The target is a PepSY domain-containing protein from Lacticaseibacillus, with this sequence: MHGGTFSAILKAKRSHAMKKTTALAASVLGLSTLAAATTYLNHVYWHKTLPNRLFKRVQRELAAPSTITGGWIDMNPDASLVDGKLLASYRGGVTTTSGTFHFTVAETGKLVTLDRI

The starting binder is an antibody Fv, made of these heavy and light variable domains: VH: EVQLVQSGAEVKKPGASVKVSCKASGYTFTHFAMHWVRQAPGQGLEWIGGINPRDGSTKYRQKFQGRVTMTADTSTSTVYMELSSLRSEDTAVYYCARLPPLVNLLPGEEYTSVWGQGTLVTVSS VL: DVQVTQSPSSLSASVGDRVTITCRSSQSLLNPNGYNLLSWYLHKPGKAPQLLIYEASNRASGVPDRFSGSGSGTDFTLTISSLQPEDFATYYCMQYYESPKTFGQGTKVEIK

Computed backbone of the complex, before any changes:
């Protein structure tokens, strides 16, 4: 986890996602077990599921699959203020046969920054 | 404030190498690419190449491929450009610079082009 | 590689004059997001280049209102509405649509 601003965003996003999960699971599991499960699932979503999905989306947007030679995405989200909204965002890179791109992508899938060397 | 501070002037003989440093401050070093641009006497600006400090990836203009190496040291926020097999036509002022990105939607981060003060490299017998 | 060509190579002007410099690209600089990836720089001997305009028409921070950029696709213009003494310099356009980044040949603006 990074910086205080992102911690606040993550806490808010965690709360929204957990409400739905908590409602479904509360009738079956004890509250302490439910809290542990939802905390785990929320962590996996923000640090694995979403960034992996965003990375695949960005790669397709930037280059044909046959031209992609490498890439990375930072699994630790940061915060970006986009159109007046504070969004989780992820930094990454895509290497292609014609050059290297570096990006920041918001949780919505919108490219926030893009640079090509 | 954002600053790029370069190493001092160099005088070299043909066939030698030169390594110019560029120390960045006032911003997150790994978030922006660093570029090198030169200007020979009486000539225009010429892009040499760039480096992304986060992963060390580089791109060089074809005419410099094989003679230029760019590296970054994230612990000191410093980029280096090394040019080997120097010729008299390599006499120039060498600049490090941040150049505009393709997309920037972040408020408070301006599309600033920040340039170092320049490093004169003179290649003579 | 994308080539950019400036016109004129040089010009003479007086303080207060309106100055127009053009930059033409060998291919469109309009990216899929709708941005024209063309920048303009002011360069004086012994000083680092200074960004004036990015994305063809956006003034960089601290750049006076007399500087404006326009154009789209392949044809771009830098305009100085009322030339000031500090504006006598060489001006460069640069495309950053793809690598290698390429500069125009420059336009030297001299005092008449």
């Amino acid at each position: 986890m990074h910086g205080g601003t992102f911690s606040a965003i993550l806490k808010a996003k965690r709360s929204h996602a957990m409400k739905k999960t908590t409602a479904l699971a509360a009738s079956v599991l004890g509250l302490s077990t439910l809290a542990a499960a939802t905390t785990y699932l929320n962590h996996v979503y923000w640090h694995k599921t979403l960034p992996n999905r965003l990375f695949k989306r960005v790669q397709r947007e930037l280059a044909a699959p046959s031209t992609i030679t490498g890439g990375w995405i930072d699994m630790n989200p940061d915060a970006s203020l986009v159109d007046g909204k504070l969004l989780a965002s992820y930094r990454g890179g895509v290497t292609t046969t014609s050059g290297t791109f570096h990006f920041t992508v918001a949780e919505t899938g919108k490219l926030v920054t893009l640079d090509r060397i | 404030e954002v600053q790029l501070v370069q190493s001092g002037a160099e005088v070299k003989k043909p066939g030698a190498s030169v390594k110019v440093s560029c120390k960045a401050s006032g911003y997150t070093f790994t978030h922006f690419a660093m570029h090198w641009v030169r200007q020979a006497p009486g000539q225009g600006l010429e892009w040499i190449g760039g480096i992304n400090p986060r992963d060390g990836s580089t791109k060089y203009r074809q005419k410099f491929q094989g003679r230029v190496t760019m590296t970054a040291d994230t612990s000191t926020s410093t980029v280096y450009m090394e040019l080997s097999s120097l010729r008299s036509e390599d006499t120039a002022v060498y600049y490090c610079a941040r150049l505009p990105p393709l997309v920037n939607l972040l408020p408070g981060e301006e599309y600033t082009s920040v340039w170092g003060q320049g490093t004169l490299v003179t290649v003579s017998s | 590689d994308v080539q950019v060509t400036q016109s004129p190579s040089s010009l003479s002007a007086s303080v207060g004059d309106r100055v127009t410099i053009t930059c033409r690209s060998s291919q469109s600089l309009l990216n899929p997001n709708g941005y024209n990836l063309l920048s303009w720089y002011l360069h004086k001997p012994g000083k680092a280049p200074q960004l004036l305009i990015y994305e063809a028409s956006n003034r960089a921070s601290g750049v006076p209102d007399r500087f404006s950029g326009s154009g789209s696709g392949t044809d771009f213009t830098l305009t100085i509405s009322s030339l000031q003494p500090e504006d006598f310099a060489t001006y460069y356009c640069m495309q950053y649509y793809e690598s290698p980044k390429t500069f125009g040949q420059g336009t030297k603006v001299e005092i008449k």

Binder residues carry the prefix H: for the heavy chain or L: for the light chain, and target residues have no prefix. Numbering runs sequentially along each chain and follows no antibody scheme. Every structure and binding effect described here comes from prediction, and none has been measured.

The site consists mostly of beta strands. CDR-H3 lies along the strand from V112 to I117, making backbone hydrogen bonds with V112 and L114, while CDR-L3 meets its end at R116 and I117. CDR-H2 covers a neighboring patch formed by W72, D74, T100 and H102, and CDR-H1 reaches R91. Each mutant is compared with the baseline, meaning the best design up to that point.

## Mutant 1: H:L105E

The first mutation is L to E at position H:105 in CDR-H3. The leucine rests against K110 and V112, and its backbone pairs with that of V112. Swapping in glutamate is predicted to leave the antibody an about equally good binder, so the baseline stays.

Glutamate keeps the same contacts. Its negative charge near K110 may make up for the lost hydrophobic surface, although no salt bridge appears in the model.

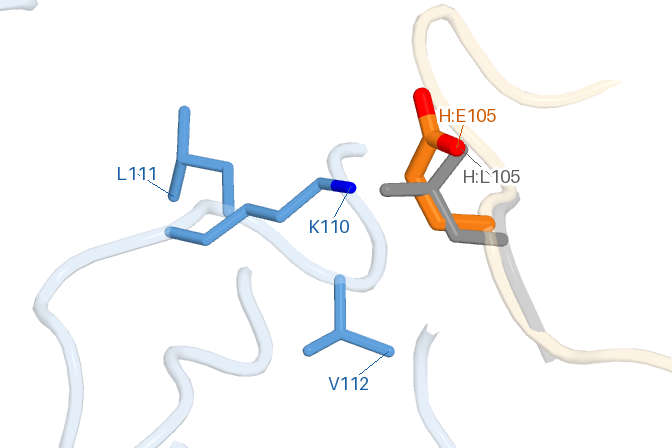
H:L105E beside K110, L111 and V112, with the old side chain in gray, the new one in orange and target residues in blue. These views use one predicted model apiece and draw its polar contacts as dashes; the text goes by what most predictions agree on, which may be fewer bonds.

## Mutant 2: H:L106F

Next door, L to F at position H:106 replaces a side chain that sits against S80, V112 and T113. According to the prediction, this mutant binds far worse than the baseline, and leucine is kept.

The complex cannot be modelled reliably, so there are no new contacts to read. One possibility is that the rigid ring is too large for the space leucine occupies.

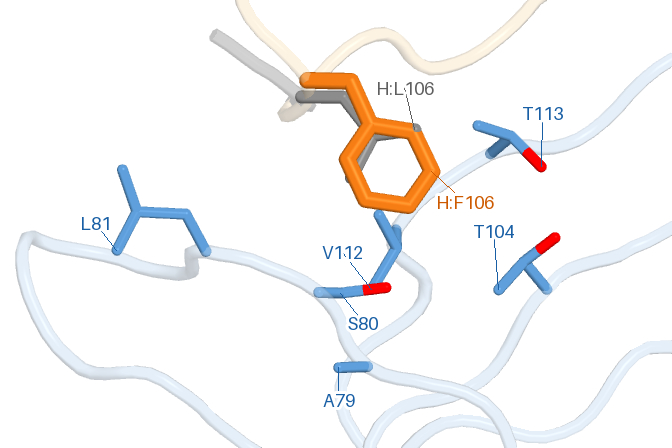
H:L106F among target residues including S80, L81, V112 and T113.

## Mutant 3: H:P101A

P to A at position H:101 changes a CDR-H3 residue that leans on D115. Applied to this binder, the mutation yields a much looser predicted complex and is dropped.

No dependable binding pose emerges. Proline restricts the backbone just before H:L102 and H:V103, which both hydrogen bond to L114, so it may hold the loop in shape for that pairing.

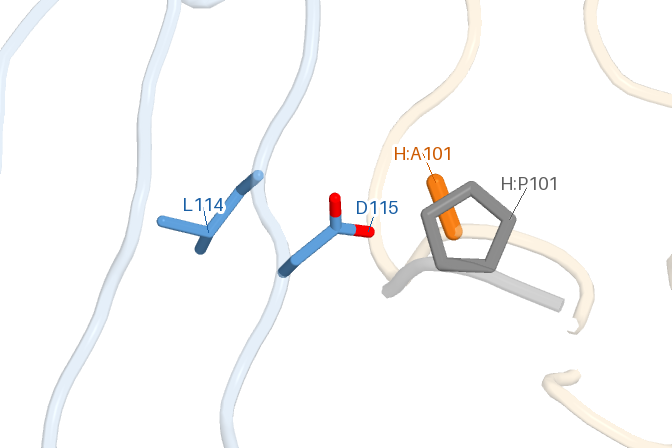
H:P101A with the target's L114 and D115.

## Mutant 4: H:L105Q

L to Q at position H:105 returns to the leucine that contacts K110 and V112. As far as predicted binding goes, glutamine is strongly detrimental, and the baseline keeps leucine.

The packing and the backbone bond to V112 both survive, so the contacts do not explain the loss. Glutamine is close in shape to the tolerated glutamate but has no charge. Perhaps a polar residue here needs an attraction to K110 to match leucine.

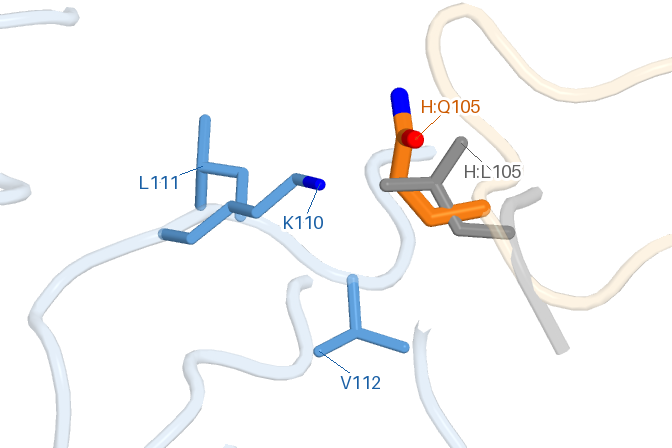
H:L105Q next to K110, L111 and V112.

## Mutant 5: H:L106D

L to D at position H:106 puts a short acid where leucine touches S80, V112 and T113. The computed outcome is a complex of about the same stability, so the mutation is not carried forward.

Aspartate loses T113 but still contacts S80 and V112, and it hydrogen bonds to S80 and the backbone of L81. Elsewhere, H:E109 gains a salt bridge with R91. These polar interactions plausibly offset the lost packing. Together with the phenylalanine result, this suggests that size matters more here than hydrophobicity.

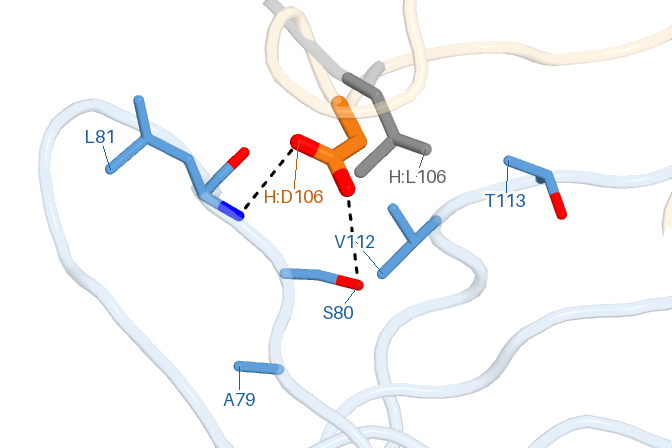
H:L106D with A79, S80, L81, V112 and T113.

## Mutant 6: H:P101T

P to T at position H:101 exchanges the proline against D115 for a branched, polar residue. Compared with the baseline, this is predicted to reduce affinity sharply, and proline stays.

As with alanine, the binder's placement is uncertain. Two different replacements faring so poorly suggests that what matters is the proline ring and its hold on the backbone.

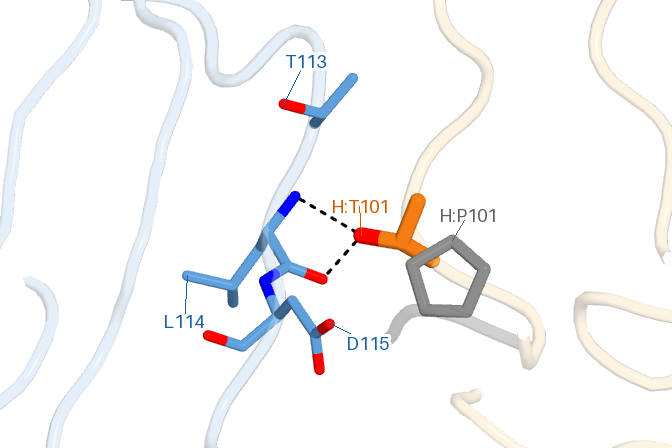
H:P101T alongside T113, L114 and D115.

## Mutant 7: L:S99M

On the light chain, S to M at position L:99 alters a CDR-L3 serine that hydrogen bonds to the backbone of I117. Swapping in methionine is expected to make the antibody a stronger binder, and this mutant becomes the baseline.

Methionine gives up that bond and lies against R116 and I117. The surroundings adjust too: H:A33 now contacts I117, H:N52 bonds to the I117 backbone, and H:D55 packs against the target's H102. Meanwhile H:S57 loses T100, and L:K101 loses its bond to the R116 backbone. The likely gain comes from a long, flexible, nonpolar side chain covering the isoleucine and the arginine's carbon stem, which serine is too short to do.

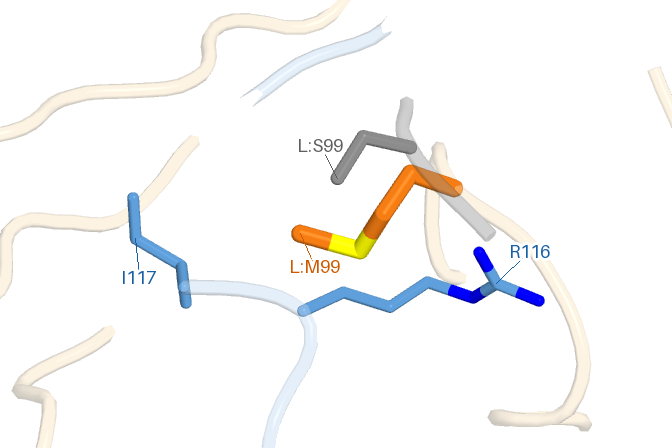
L:S99M with the target's R116 and I117.

## Mutant 8: H:N52F

N to F at position H:52 falls in CDR-H2. In the new baseline, the asparagine touches the target's H102 and I117 and hydrogen bonds to the I117 backbone. The prediction has this mutant binding better than the baseline, so phenylalanine is carried forward along with L:M99.

The ring spans T100, H102, D115, R116 and I117 on the target. Nearby, H:R54 picks up H102, H:S57 regains T100, and H:K59 bonds to the backbone of S98, while the packing recently gained by H:A33 and H:D55 is lost. A broad aromatic face bridging two strands probably buries enough surface to outweigh asparagine's hydrogen bond.

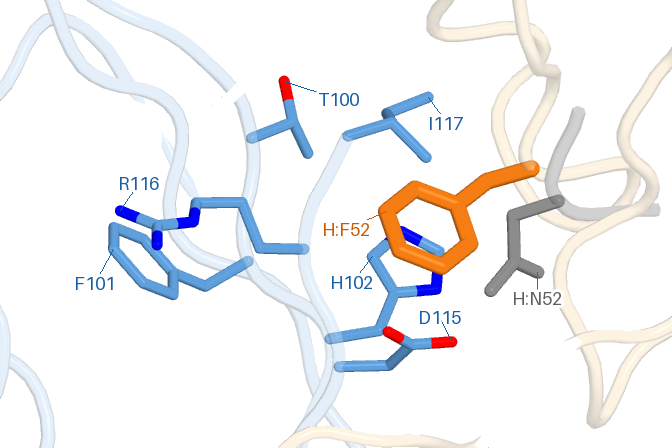
H:N52F with target residues T100, F101, H102, D115, R116 and I117.

## Mutant 9: H:K59M

K to M at position H:59 removes the charge from a CDR-H2 residue that contacts I117 and bonds to the S98 backbone. Applied to this binder, it yields predicted binding roughly equivalent to the baseline, which keeps its lysine.

Methionine holds on to I117 but loses the hydrogen bond. That bond may be worth little, since a lysine tip can interact about as well with water.

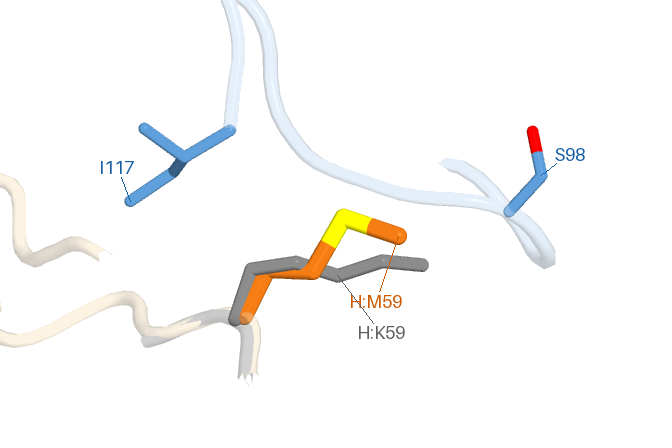
H:K59M near S98 and I117.

## Mutant 10: H:R54D

R to D at position H:54 reverses a charge in CDR-H2, where arginine lies against the target's W72 and H102. For binding, the mutation is predicted to be highly detrimental, and it is set aside.

The model gives no trustworthy arrangement for this complex. Aspartate is probably too short to cover the two rings as arginine does. It may also be repelled by D74, the arginine's salt bridge partner in the starting design.

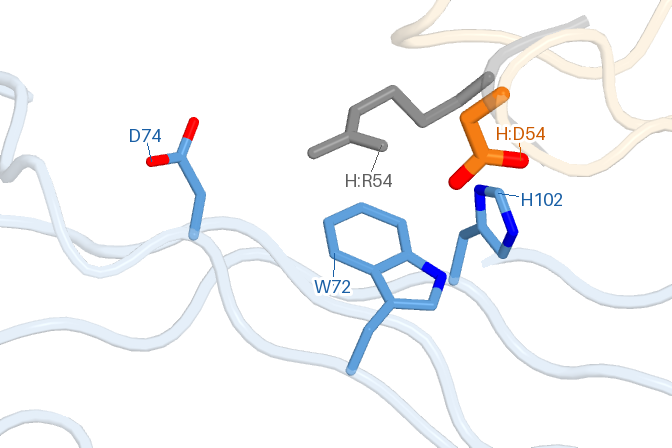
H:R54D laid onto the earlier design's pose, with target residues W72, D74 and H102.

## Mutant 11: H:Y111R

Y to R at position H:111 replaces a CDR-H3 tyrosine that rests on T113 in the baseline. The modelled outcome leaves the stability of the complex essentially unchanged, and tyrosine is retained.

Arginine makes no consistent contact with the target. Since losing the T113 contact has no clear cost, this position appears peripheral to the interface.

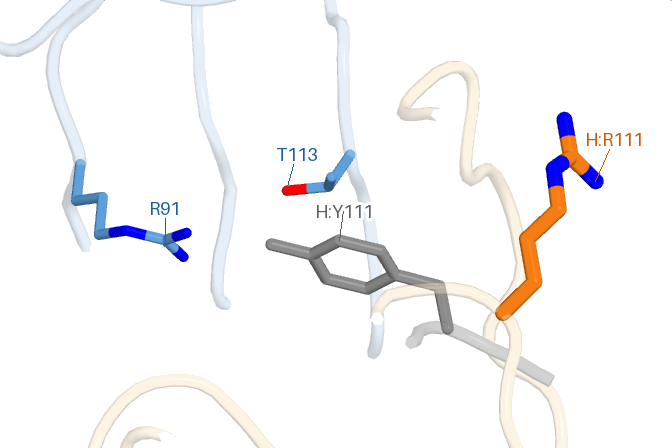
H:Y111R with R91 and T113.

## Mutant 12: H:G50H

G to H at position H:50 adds a ring in CDR-H2, where glycine only grazes I117. Relative to the baseline, histidine is predicted to lower affinity greatly, so glycine remains.

The mutant cannot be placed on the target with any certainty. Glycine's value may be the room it leaves, and histidine could crowd I117 or the binder residues around it.

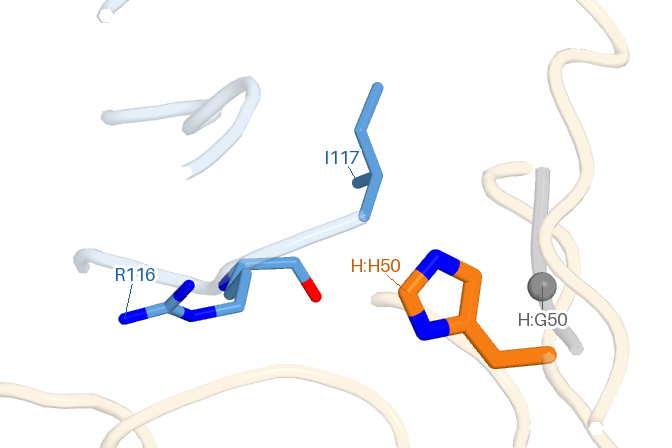
H:G50H beside R116 and I117.

## Mutant 13: H:P107D

P to D at position H:107 changes a CDR-H3 proline that now just brushes L81. Swapping in aspartate is expected to leave the antibody about as good a binder as before, and the baseline stands.

Aspartate pairs its backbone with that of L81, contacts L81, V82 and D83, and hydrogen bonds to the backbones of D83 and G84. It also brings its negative charge close to that of D83. Repulsion and the cost of shedding water may cancel the new bonds, so a richer set of contacts need not mean a better design.

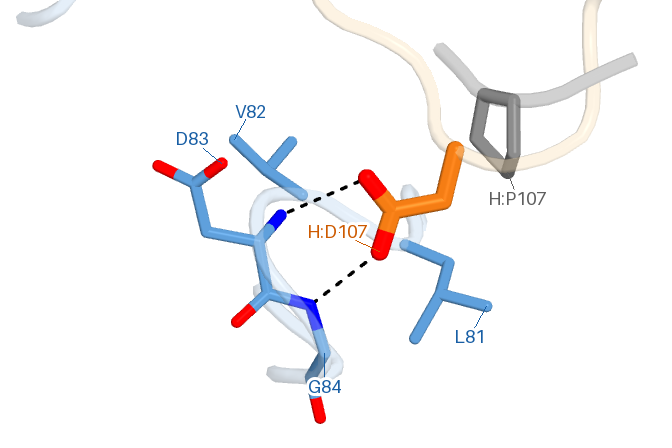
H:P107D along L81, V82, D83 and G84.

## Mutant 14: H:A33K

A to K at position H:33 lengthens a CDR-H1 side chain that has only glancing contact with D115 and I117. According to the prediction, the lysine mutant binds much worse than the baseline, and alanine is kept.

Pairing with D115 might look feasible, but no reliable pose supports it. As at H:50, the space near I117 probably cannot take a large residue, and partly burying a charge would add to the cost.

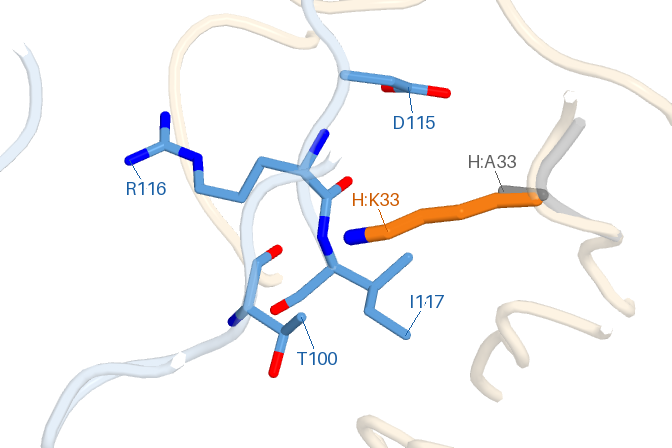
H:A33K laid onto the earlier design's pose, with T100, D115, R116 and I117.

## Mutant 15: H:K59S

K to S at position H:59 shortens the residue that touches I117 and reaches the S98 backbone. In this binder, the mutation yields computed binding on a par with the baseline and is not adopted.

Serine still contacts I117 and hydrogen bonds to its backbone in place of that of S98, while H:R54 recovers its salt bridge with D74. Lysine, methionine and serine all fare alike, which suggests that neither length nor charge is critical here.

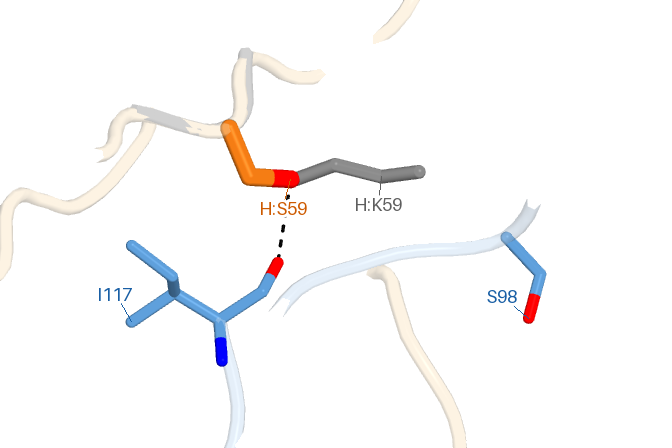
H:K59S with the target's S98 and I117.

## What this target wants

The best design overall is mutant 8, which combines S to M at position L:99 with N to F at position H:52. Its interface is modelled with confidence, and it is predicted to bind far better than the start.

Its sequence is: VH: EVQLVQSGAEVKKPGASVKVSCKASGYTFTHFAMHWVRQAPGQGLEWIGGIFPRDGSTKYRQKFQGRVTMTADTSTSTVYMELSSLRSEDTAVYYCARLPPLVNLLPGEEYTSVWGQGTLVTVSS VL: DVQVTQSPSSLSASVGDRVTITCRSSQSLLNPNGYNLLSWYLHKPGKAPQLLIYEASNRASGVPDRFSGSGSGTDFTLTISSLQPEDFATYYCMQYYEMPKTFGQGTKVEIK

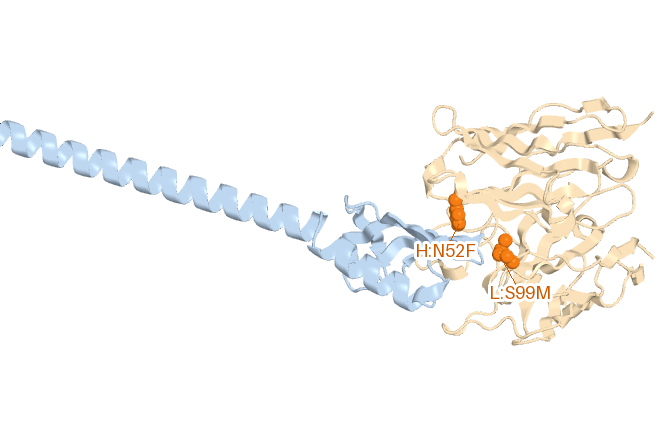
The whole final complex, with the target in pale blue, the binder in pale orange and the side chains that differ from the start as orange spheres.

The predictions favor a binder that pairs with the target's last strand and covers its end with nonpolar side chains. H:L102, H:V103 and H:L105 supply the backbone bonds to L114 and V112, probably braced by proline at H:101. A long, flexible methionine at L:99 covers R116 and I117, an aromatic ring at H:52 bridges across to T100 and H102, and arginine at H:54 lies against the target's W72 and H102.

They also favor keeping H:33 and H:50 small, using leucine or aspartate at H:106, and using leucine or glutamate at H:105. Positions H:59, H:107 and H:111 accept the replacements tried, with no clear predicted gain. The changes they argue against are replacing H:P101, adding bulk at H:33, H:50 or H:106, putting glutamine at H:105, and placing an acid at H:54 near D74.